The surface this binder covers is mainly a patch of β-strands, bearing aromatic and positively charged side chains, on a ribbon-helix-helix CopG domain-containing protein from unclassified Caudoviricetes. The binder is an 83-residue helical miniprotein.

Target sequence: MTGIRVYTLLTPGQKAELTALAAKLDRSVSYLIGRAIKDHIGGRARYSSAEATKKVFTRTDKETADRVKAVAAANSVHEWEVVNAAVETYLEAQN

Starting binder: DNNSNGRDAIEYYREQSAGYPAARRVYRMLERKRRRLLREARSGRITREQAEDRIASAVVALIFEIRRTGGSALLRLARRLLN

Here is the predicted structure of the unmutated complex.
């Protein structure tokens, strides 16, 4: 697993939920962001950035990073917004 | 991990800024600033998480500058953020 770096901005609430879930699953936040992208990228996710102030950088594989770039271009949004939307969908799916 | 967030941010900056004017100088400024912040964290003046978050925030601002303007004011912004 090579490190292609991506980042997102998360709301404090998203960050807290993701951190708690990571602890519950005995995984890293970075791992869960990777899962969120792989399982929930694309589609018609809302691209809301209100209160997304927590910067999180992580590593992923090239295929995943390329998908983020492609979806961002297709929707005319920033890559971090694509990742944020995937994380939000992932967290909703966990409840 | 949160303890490596600033390092990952600096390396992301390096990857995204290749070929832009002043990019290497700003990379060195980021590394020096992170080292200073980590010293402050070891002394107890700030937390390690605070040190890493400050670097990550600086990197995000620099990436926005590159994407919005092509990086023409990158060094000026870096001086404002990293001093």

All structures and binding changes here are a computer model's predictions, not measurements. Every mutation is in the binder, and each mutant is built from and compared with the parent, the best design so far.

Problem: Binder S57, in helix 3, lies against target K55 and hydrogen-bonds to it, while Y13 has no steady contact. What does Y13→F + S57→D do?

Solution: The mutant is expected to be a stronger binder and becomes the parent. D57 forms a salt bridge with target K55, and F13 stays off the interface. Charge pairing probably helps, though neither mutation is tested alone.

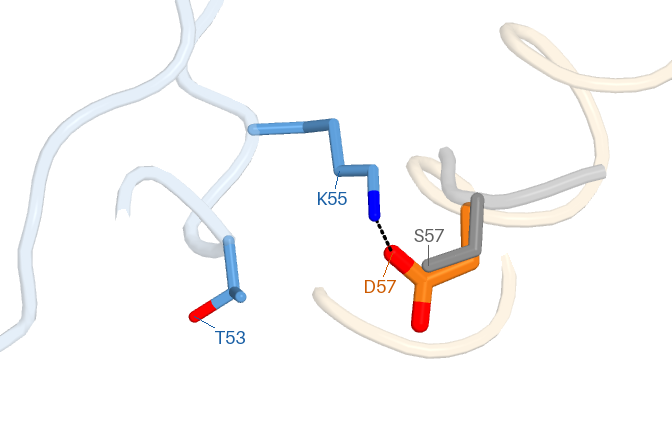
S57→D beside target T53 and K55, with the old side chain gray, the new one orange and target residues blue. Only one of the repeated predictions is pictured each time, with dashes for its possible hydrogen bonds; the text goes by what most predictions agree on, which may be fewer bonds.

Problem: Binder Y12, in helix 1, rests on target R5, Y7 and F57. E15 and E49 form salt bridges with target R5 and K15, respectively. How does Y12→L + E15→D + E49→L fare?

Solution: It is computed to be highly unfavorable, and no reliable complex emerges. Leucine may be too small to cover the surface that the tyrosine ring spans.

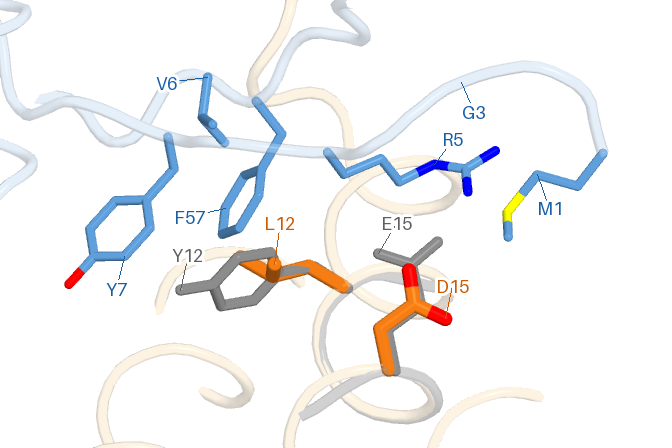
Y12→L + E15→D on the parent's pose, near target R5, Y7 and F57.

Problem: Binder E11 lies along target R5, while A56 and V59 in helix 3 touch target F57. What follows from E11→Q + A56→E + V59→Y?

Solution: A much weaker binder is expected, with its placement uncertain. A charge and a bulky ring probably fit poorly where small nonpolar groups meet the phenylalanine.

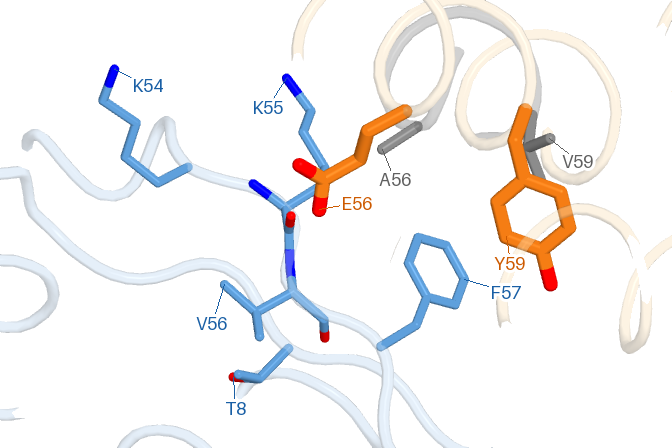
A56→E + V59→Y on the parent's pose, near target K55, V56 and F57.

Problem: Binder E11 contacts target R5 from helix 1, and E49 pairs with target K15 from helix 3. What about E11→P + E49→D?

Solution: This pair is computed to be strongly unfavorable, leaving no dependable binding mode. Proline lacks a backbone NH and may disrupt helix 1.

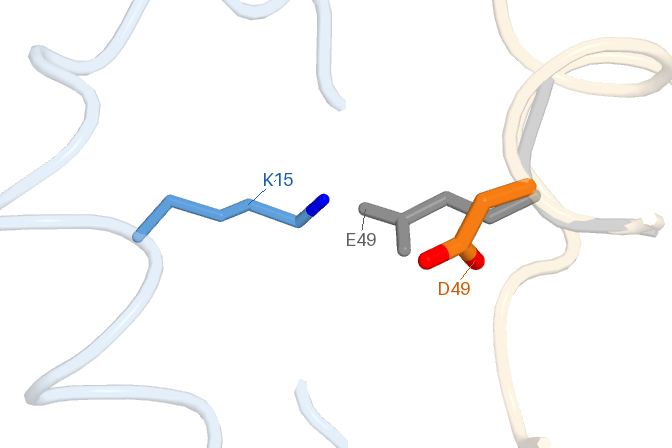
E49→D on the parent's pose, near target K15.

Problem: Binder A9 sits against target F57, and Y12 spans target R5, Y7 and F57. How does A9→S + Y12→F compare?

Solution: The mutant is expected to bind far more weakly, and the model cannot place it with confidence. Serine puts a hydroxyl at a nonpolar contact, while phenylalanine removes the tyrosine's. Either small change could be responsible.

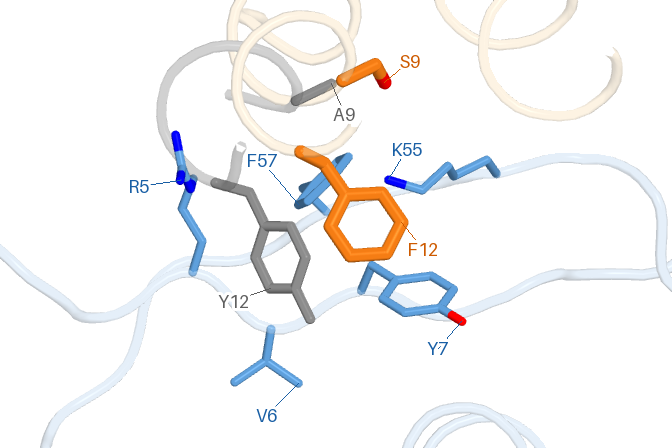
A9→S + Y12→F near target R5, Y7 and F57.

Problem: Binder E15 forms a salt bridge with target R5, and D53 grazes target K54. What is the effect of E15→K + D53→T?

Solution: The computed effect is very unfavorable, with no trustworthy docking. Both mutations remove acids facing basic residues, and the new lysine plausibly repels target R5.

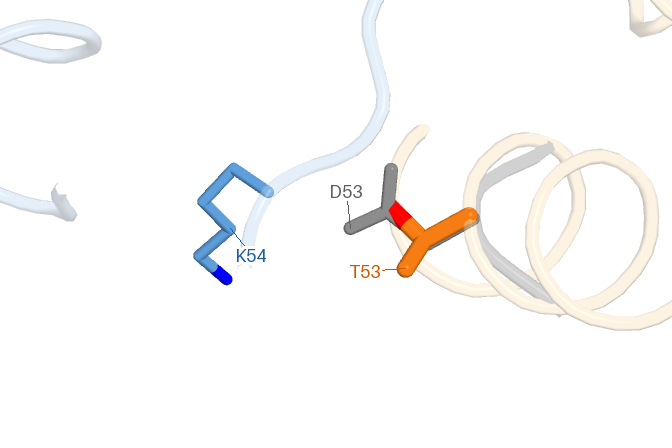
D53→T on the parent's pose, near target K54.

Problem: Binder N3, in the opening loop, just brushes target R59. I66 in helix 3 and A73 in helix 4 make no lasting contact. What does N3→D + I66→L + A73→S do?

Solution: It is computed to be favorable, and all three mutations carry forward. None of the new residues holds a steady contact. Elsewhere, binder E15 settles against target R5 and hydrogen-bonds to its backbone, and E49 gains a salt bridge with target K54. The benefit may therefore be indirect.

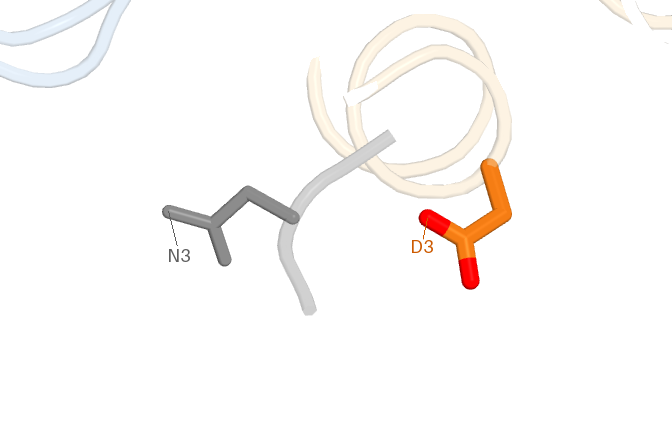
N3→D, with the old binder laid onto the new pose and no target residue close enough to draw.

Problem: Binder Y12 now touches target R5, V6, Y7 and F57. V59 meets target F57, and V60 meets target Y7 and K55. How does Y12→F + V59→F + V60→P fare?

Solution: Expect a far weaker binder, for which no convincing complex is found. Proline could kink helix 3, a ring at 59 could crowd the interface, and the tyrosine hydroxyl is again missing.

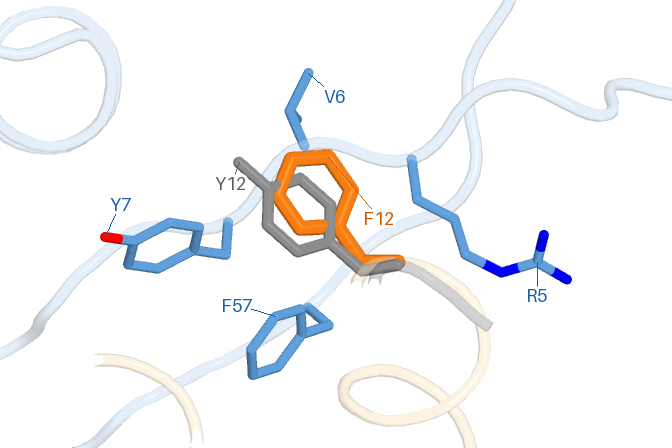
Y12→F on the parent's pose, near target R5, V6, Y7 and F57.

Problem: Neither binder A18, in a loop, nor S72, in helix 4, steadily touches the target. What follows from A18→P + S72→P?

Solution: The mutations are computed to be neutral, so the parent stays. Both prolines remain off the interface, which may be why they are tolerated. Binder E49 and D53 lose salt bridges to target K54, suggesting those are dispensable.

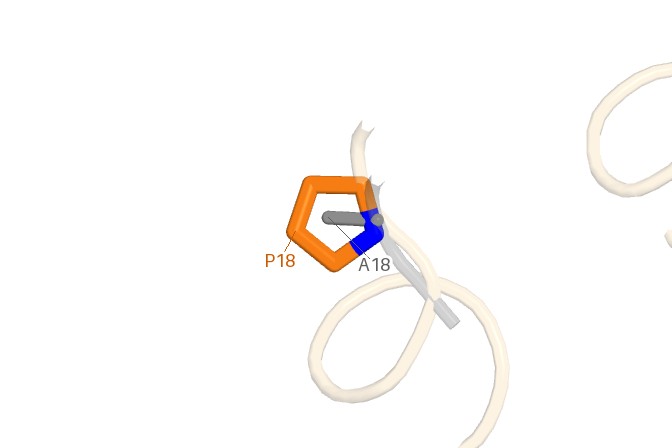
A18→P, with no target residue close enough to draw.

Problem: Binder A9 touches target F57, and E49 pairs with target K15 and K54. What about A9→T + E49→L?

Solution: The result is computed to be sharply unfavorable, and the binder's position becomes uncertain. Branched, polar threonine may not fit where alanine's methyl meets the ring, although the lost acid could also contribute.

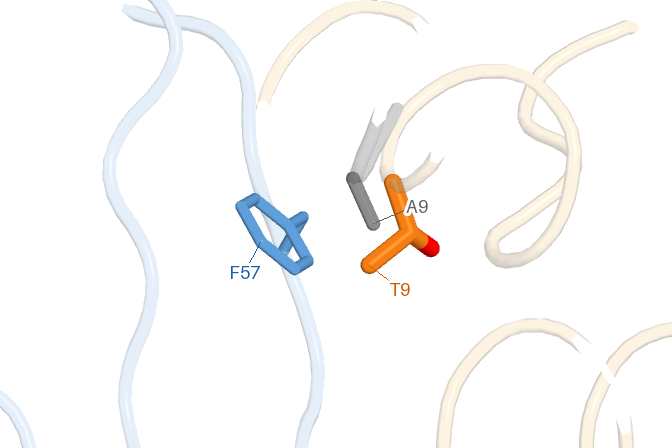
A9→T beside target F57.

Problem: Binder E11 lies on target R5, E15 engages that arginine's side chain and backbone, and D57 pairs with target K55. How does E11→W + E15→D + D57→S compare?

Solution: Binding is expected to be much weaker, with no well-defined complex. Two acids facing basic residues disappear and another shortens, which probably erodes the charge match. Tryptophan's bulk may add to the damage.

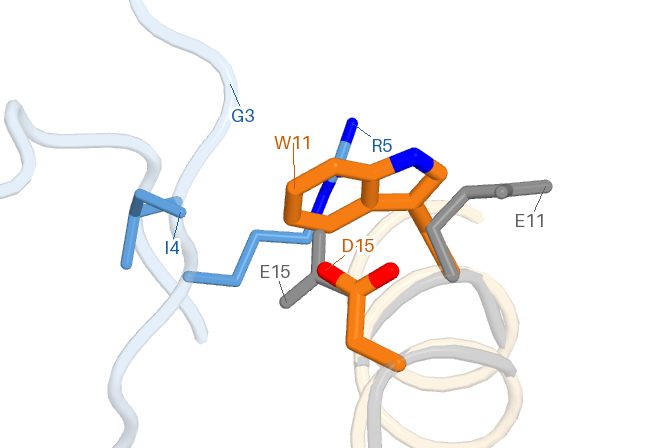
E11→W + E15→D on the parent's pose, near target G3, I4 and R5.

Problem: Binder S4 in the opening loop, A23 in helix 2 and A61 in helix 3 all lack steady contacts. What does S4→D + A23→G + A61→E do?

Solution: Expected binding is essentially unchanged, and the parent is kept. The new residues find no lasting partners, so extra negative charge alone seems insufficient.

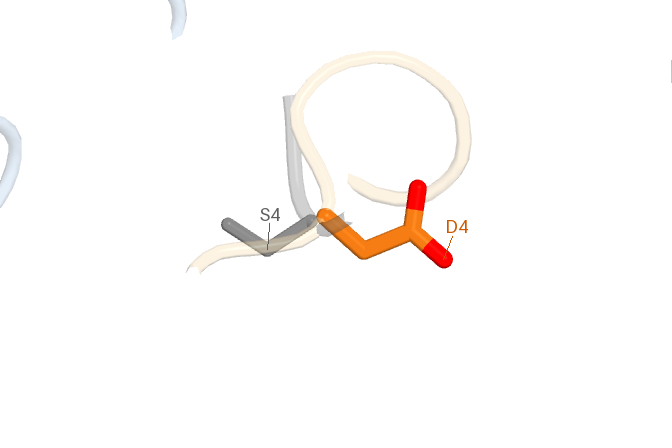
S4→D, with no target residue close enough to draw.

Problem: Binder N5 hydrogen-bonds to the backbone of target K55 and F57, while E11 and E15 meet target R5. What is the effect of N5→Q + E11→Q + E15→H?

Solution: This combination is computed to be very unfavorable and yields no reliable placement. Glutamine's extra carbon may move the amide out of register with the strand, and target R5 loses two acidic neighbors.

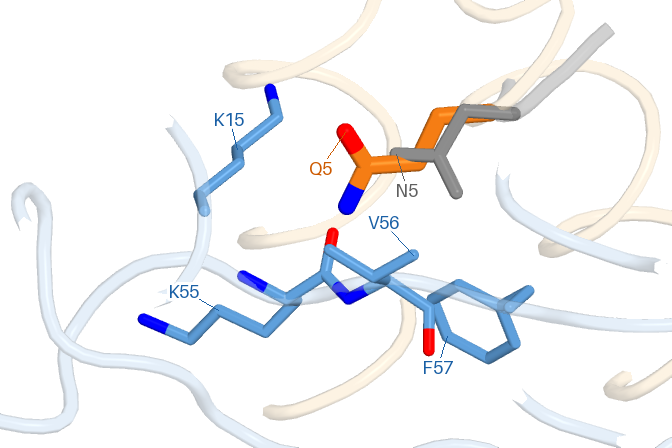
N5→Q on the parent's pose, near target K55, V56 and F57.

Problem: Binder E15 pairs with target R5 and bonds to its backbone. N2 in the opening loop and R76 in helix 4 have no steady contact. How does N2→D + E15→D + R76→A fare?

Solution: It is expected to bind about as well as the parent, which is retained. D15 only skims target R5, D2 grazes target K15, and A76 stays clear. Binder E49 loses its bridge to target K54. The full E15 interaction appears nonessential, unless the other mutations compensate.

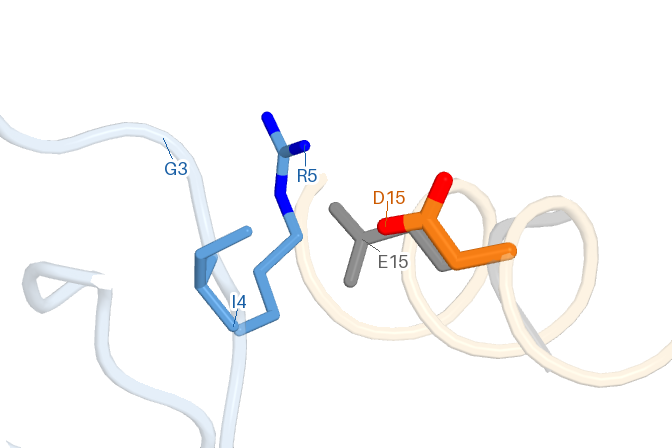
E15→D near target G3, I4 and R5.

Problem: Binder A9 rests on target F57, and E15 engages target R5. What follows from A9→K + E15→D?

Solution: A far weaker binder is expected, and no credible complex forms in the model. Since the previous mutant tolerates aspartate at 15, suspicion falls on the lysine, a long, charged side chain in a snug nonpolar spot.

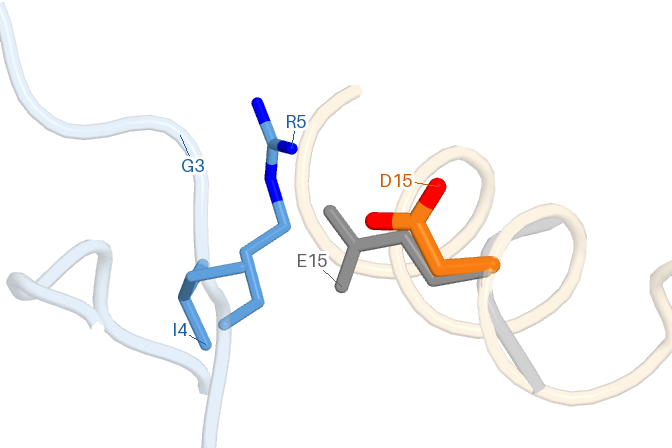
E15→D on the parent's pose, near target G3, I4 and R5.

Problem: Binder D8, in helix 1, touches target R5 and F57 and forms a salt bridge with the arginine. E49 pairs with target K15 and K54, and F64 brushes target Y7. What about D8→E + E49→R + F64→V?

Solution: These mutations are computed to be favorable, giving a new parent. E8 forms salt bridges with both target R5 and R59, while R49 and V64 have no steady contact. Binder Y12 leaves target V6, and E15 keeps only its salt bridge to target R5. Glutamate's longer reach at 8 is a plausible, unisolated cause. Giving up the acid at 49 also suggests that earlier losses involving that position arose mainly from the accompanying mutations.

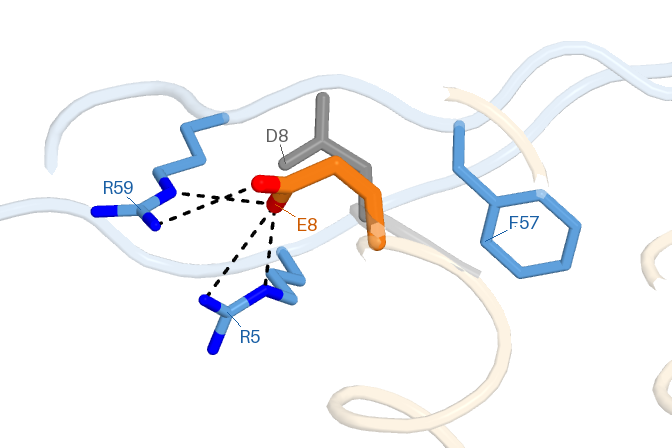
D8→E near target R5, F57 and R59.

Problem: Binder N5 bonds to the backbone of target K55 and F57, A9 touches target F57, and V60 lies against target Y7, K55 and F57. How does N5→L + A9→Y + V60→Q compare?

Solution: The computed change is heavily unfavorable, with no secure binding mode. Leucine's side chain cannot hydrogen-bond, tyrosine probably crowds the target's ring, and glutamine makes a nonpolar contact polar.

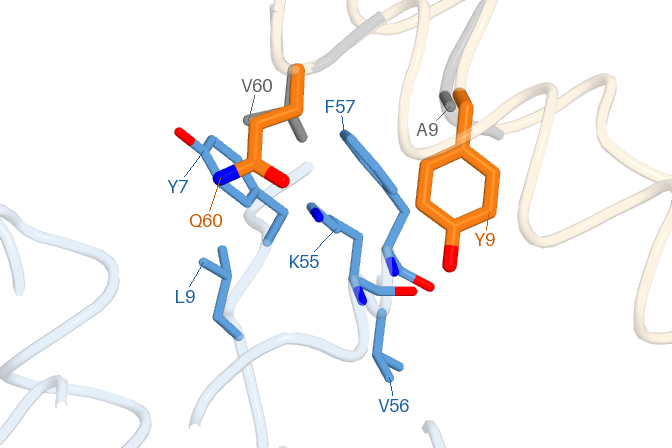
A9→Y + V60→Q on the parent's pose, near target Y7, K55 and F57.

Problem: Binder Y12 covers target R5, Y7 and F57, and E15 pairs with target R5. What does Y12→D + E15→D do?

Solution: The mutant is expected to be a much weaker binder and cannot be docked reliably. With aspartate at 15 tolerated once before, losing the tyrosine is the likelier cause, since a short acid cannot replace its broad packing surface.

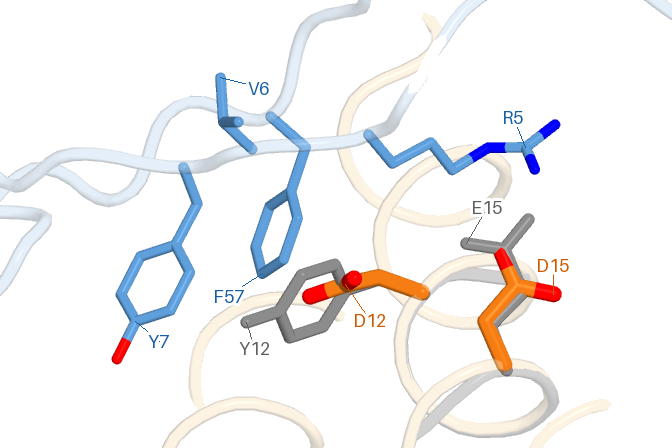
Y12→D + E15→D on the parent's pose, near target R5, Y7 and F57.

The best design overall is the last parent, carrying N3→D + D8→E + Y13→F + E49→R + S57→D + F64→V + I66→L + A73→S. It is expected to be a much stronger binder than the starting design, and its interface is modelled with confidence.

Final binder: DNDSNGREAIEYFREQSAGYPAARRVYRMLERKRRRLLREARSGRITRRQAEDRIADAVVALIVELRRTGGSSLLRLARRLLN

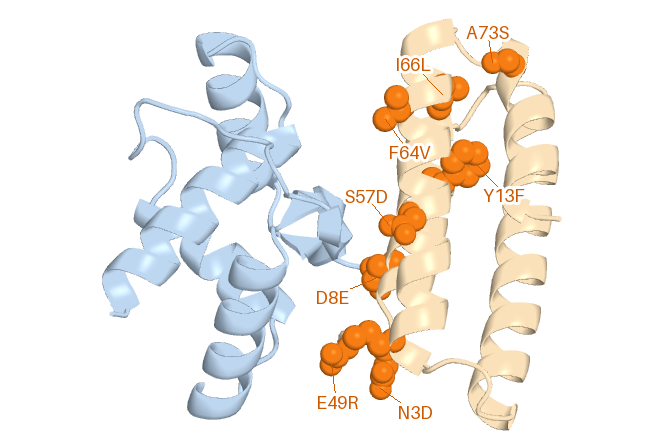
The final complex, with the target pale blue, the binder pale orange and side chains that differ from the start as orange spheres.

Against this target, the predictions favor a close-fitting core from helices 1 and 3. Binder Y12 spreads across target R5, Y7 and F57, while small, nonpolar A9, A56, V59 and V60 gather around the target's phenylalanine. Binder N5 supplies a short amide for the backbone of target K55 and F57. The unmutated binder D1 also touches target S28 and hydrogen-bonds to the backbone of target V29 and S30 and to the latter's side chain.

Around that core, the predictions favor acids with specific partners: binder E8 between target R5 and R59, D57 against target K55, and E11 and E15 beside target R5. Position 15 can accept aspartate, and position 49 need not be acidic. They disfavor mutants that replace Y12 (even with phenylalanine), N5 or E11, enlarge A9, add bulk or polarity at 56, 59 or 60, put lysine at 15, or place proline in the contacting helices. Because the mutations always come in groups, these preferences for individual positions remain inferences.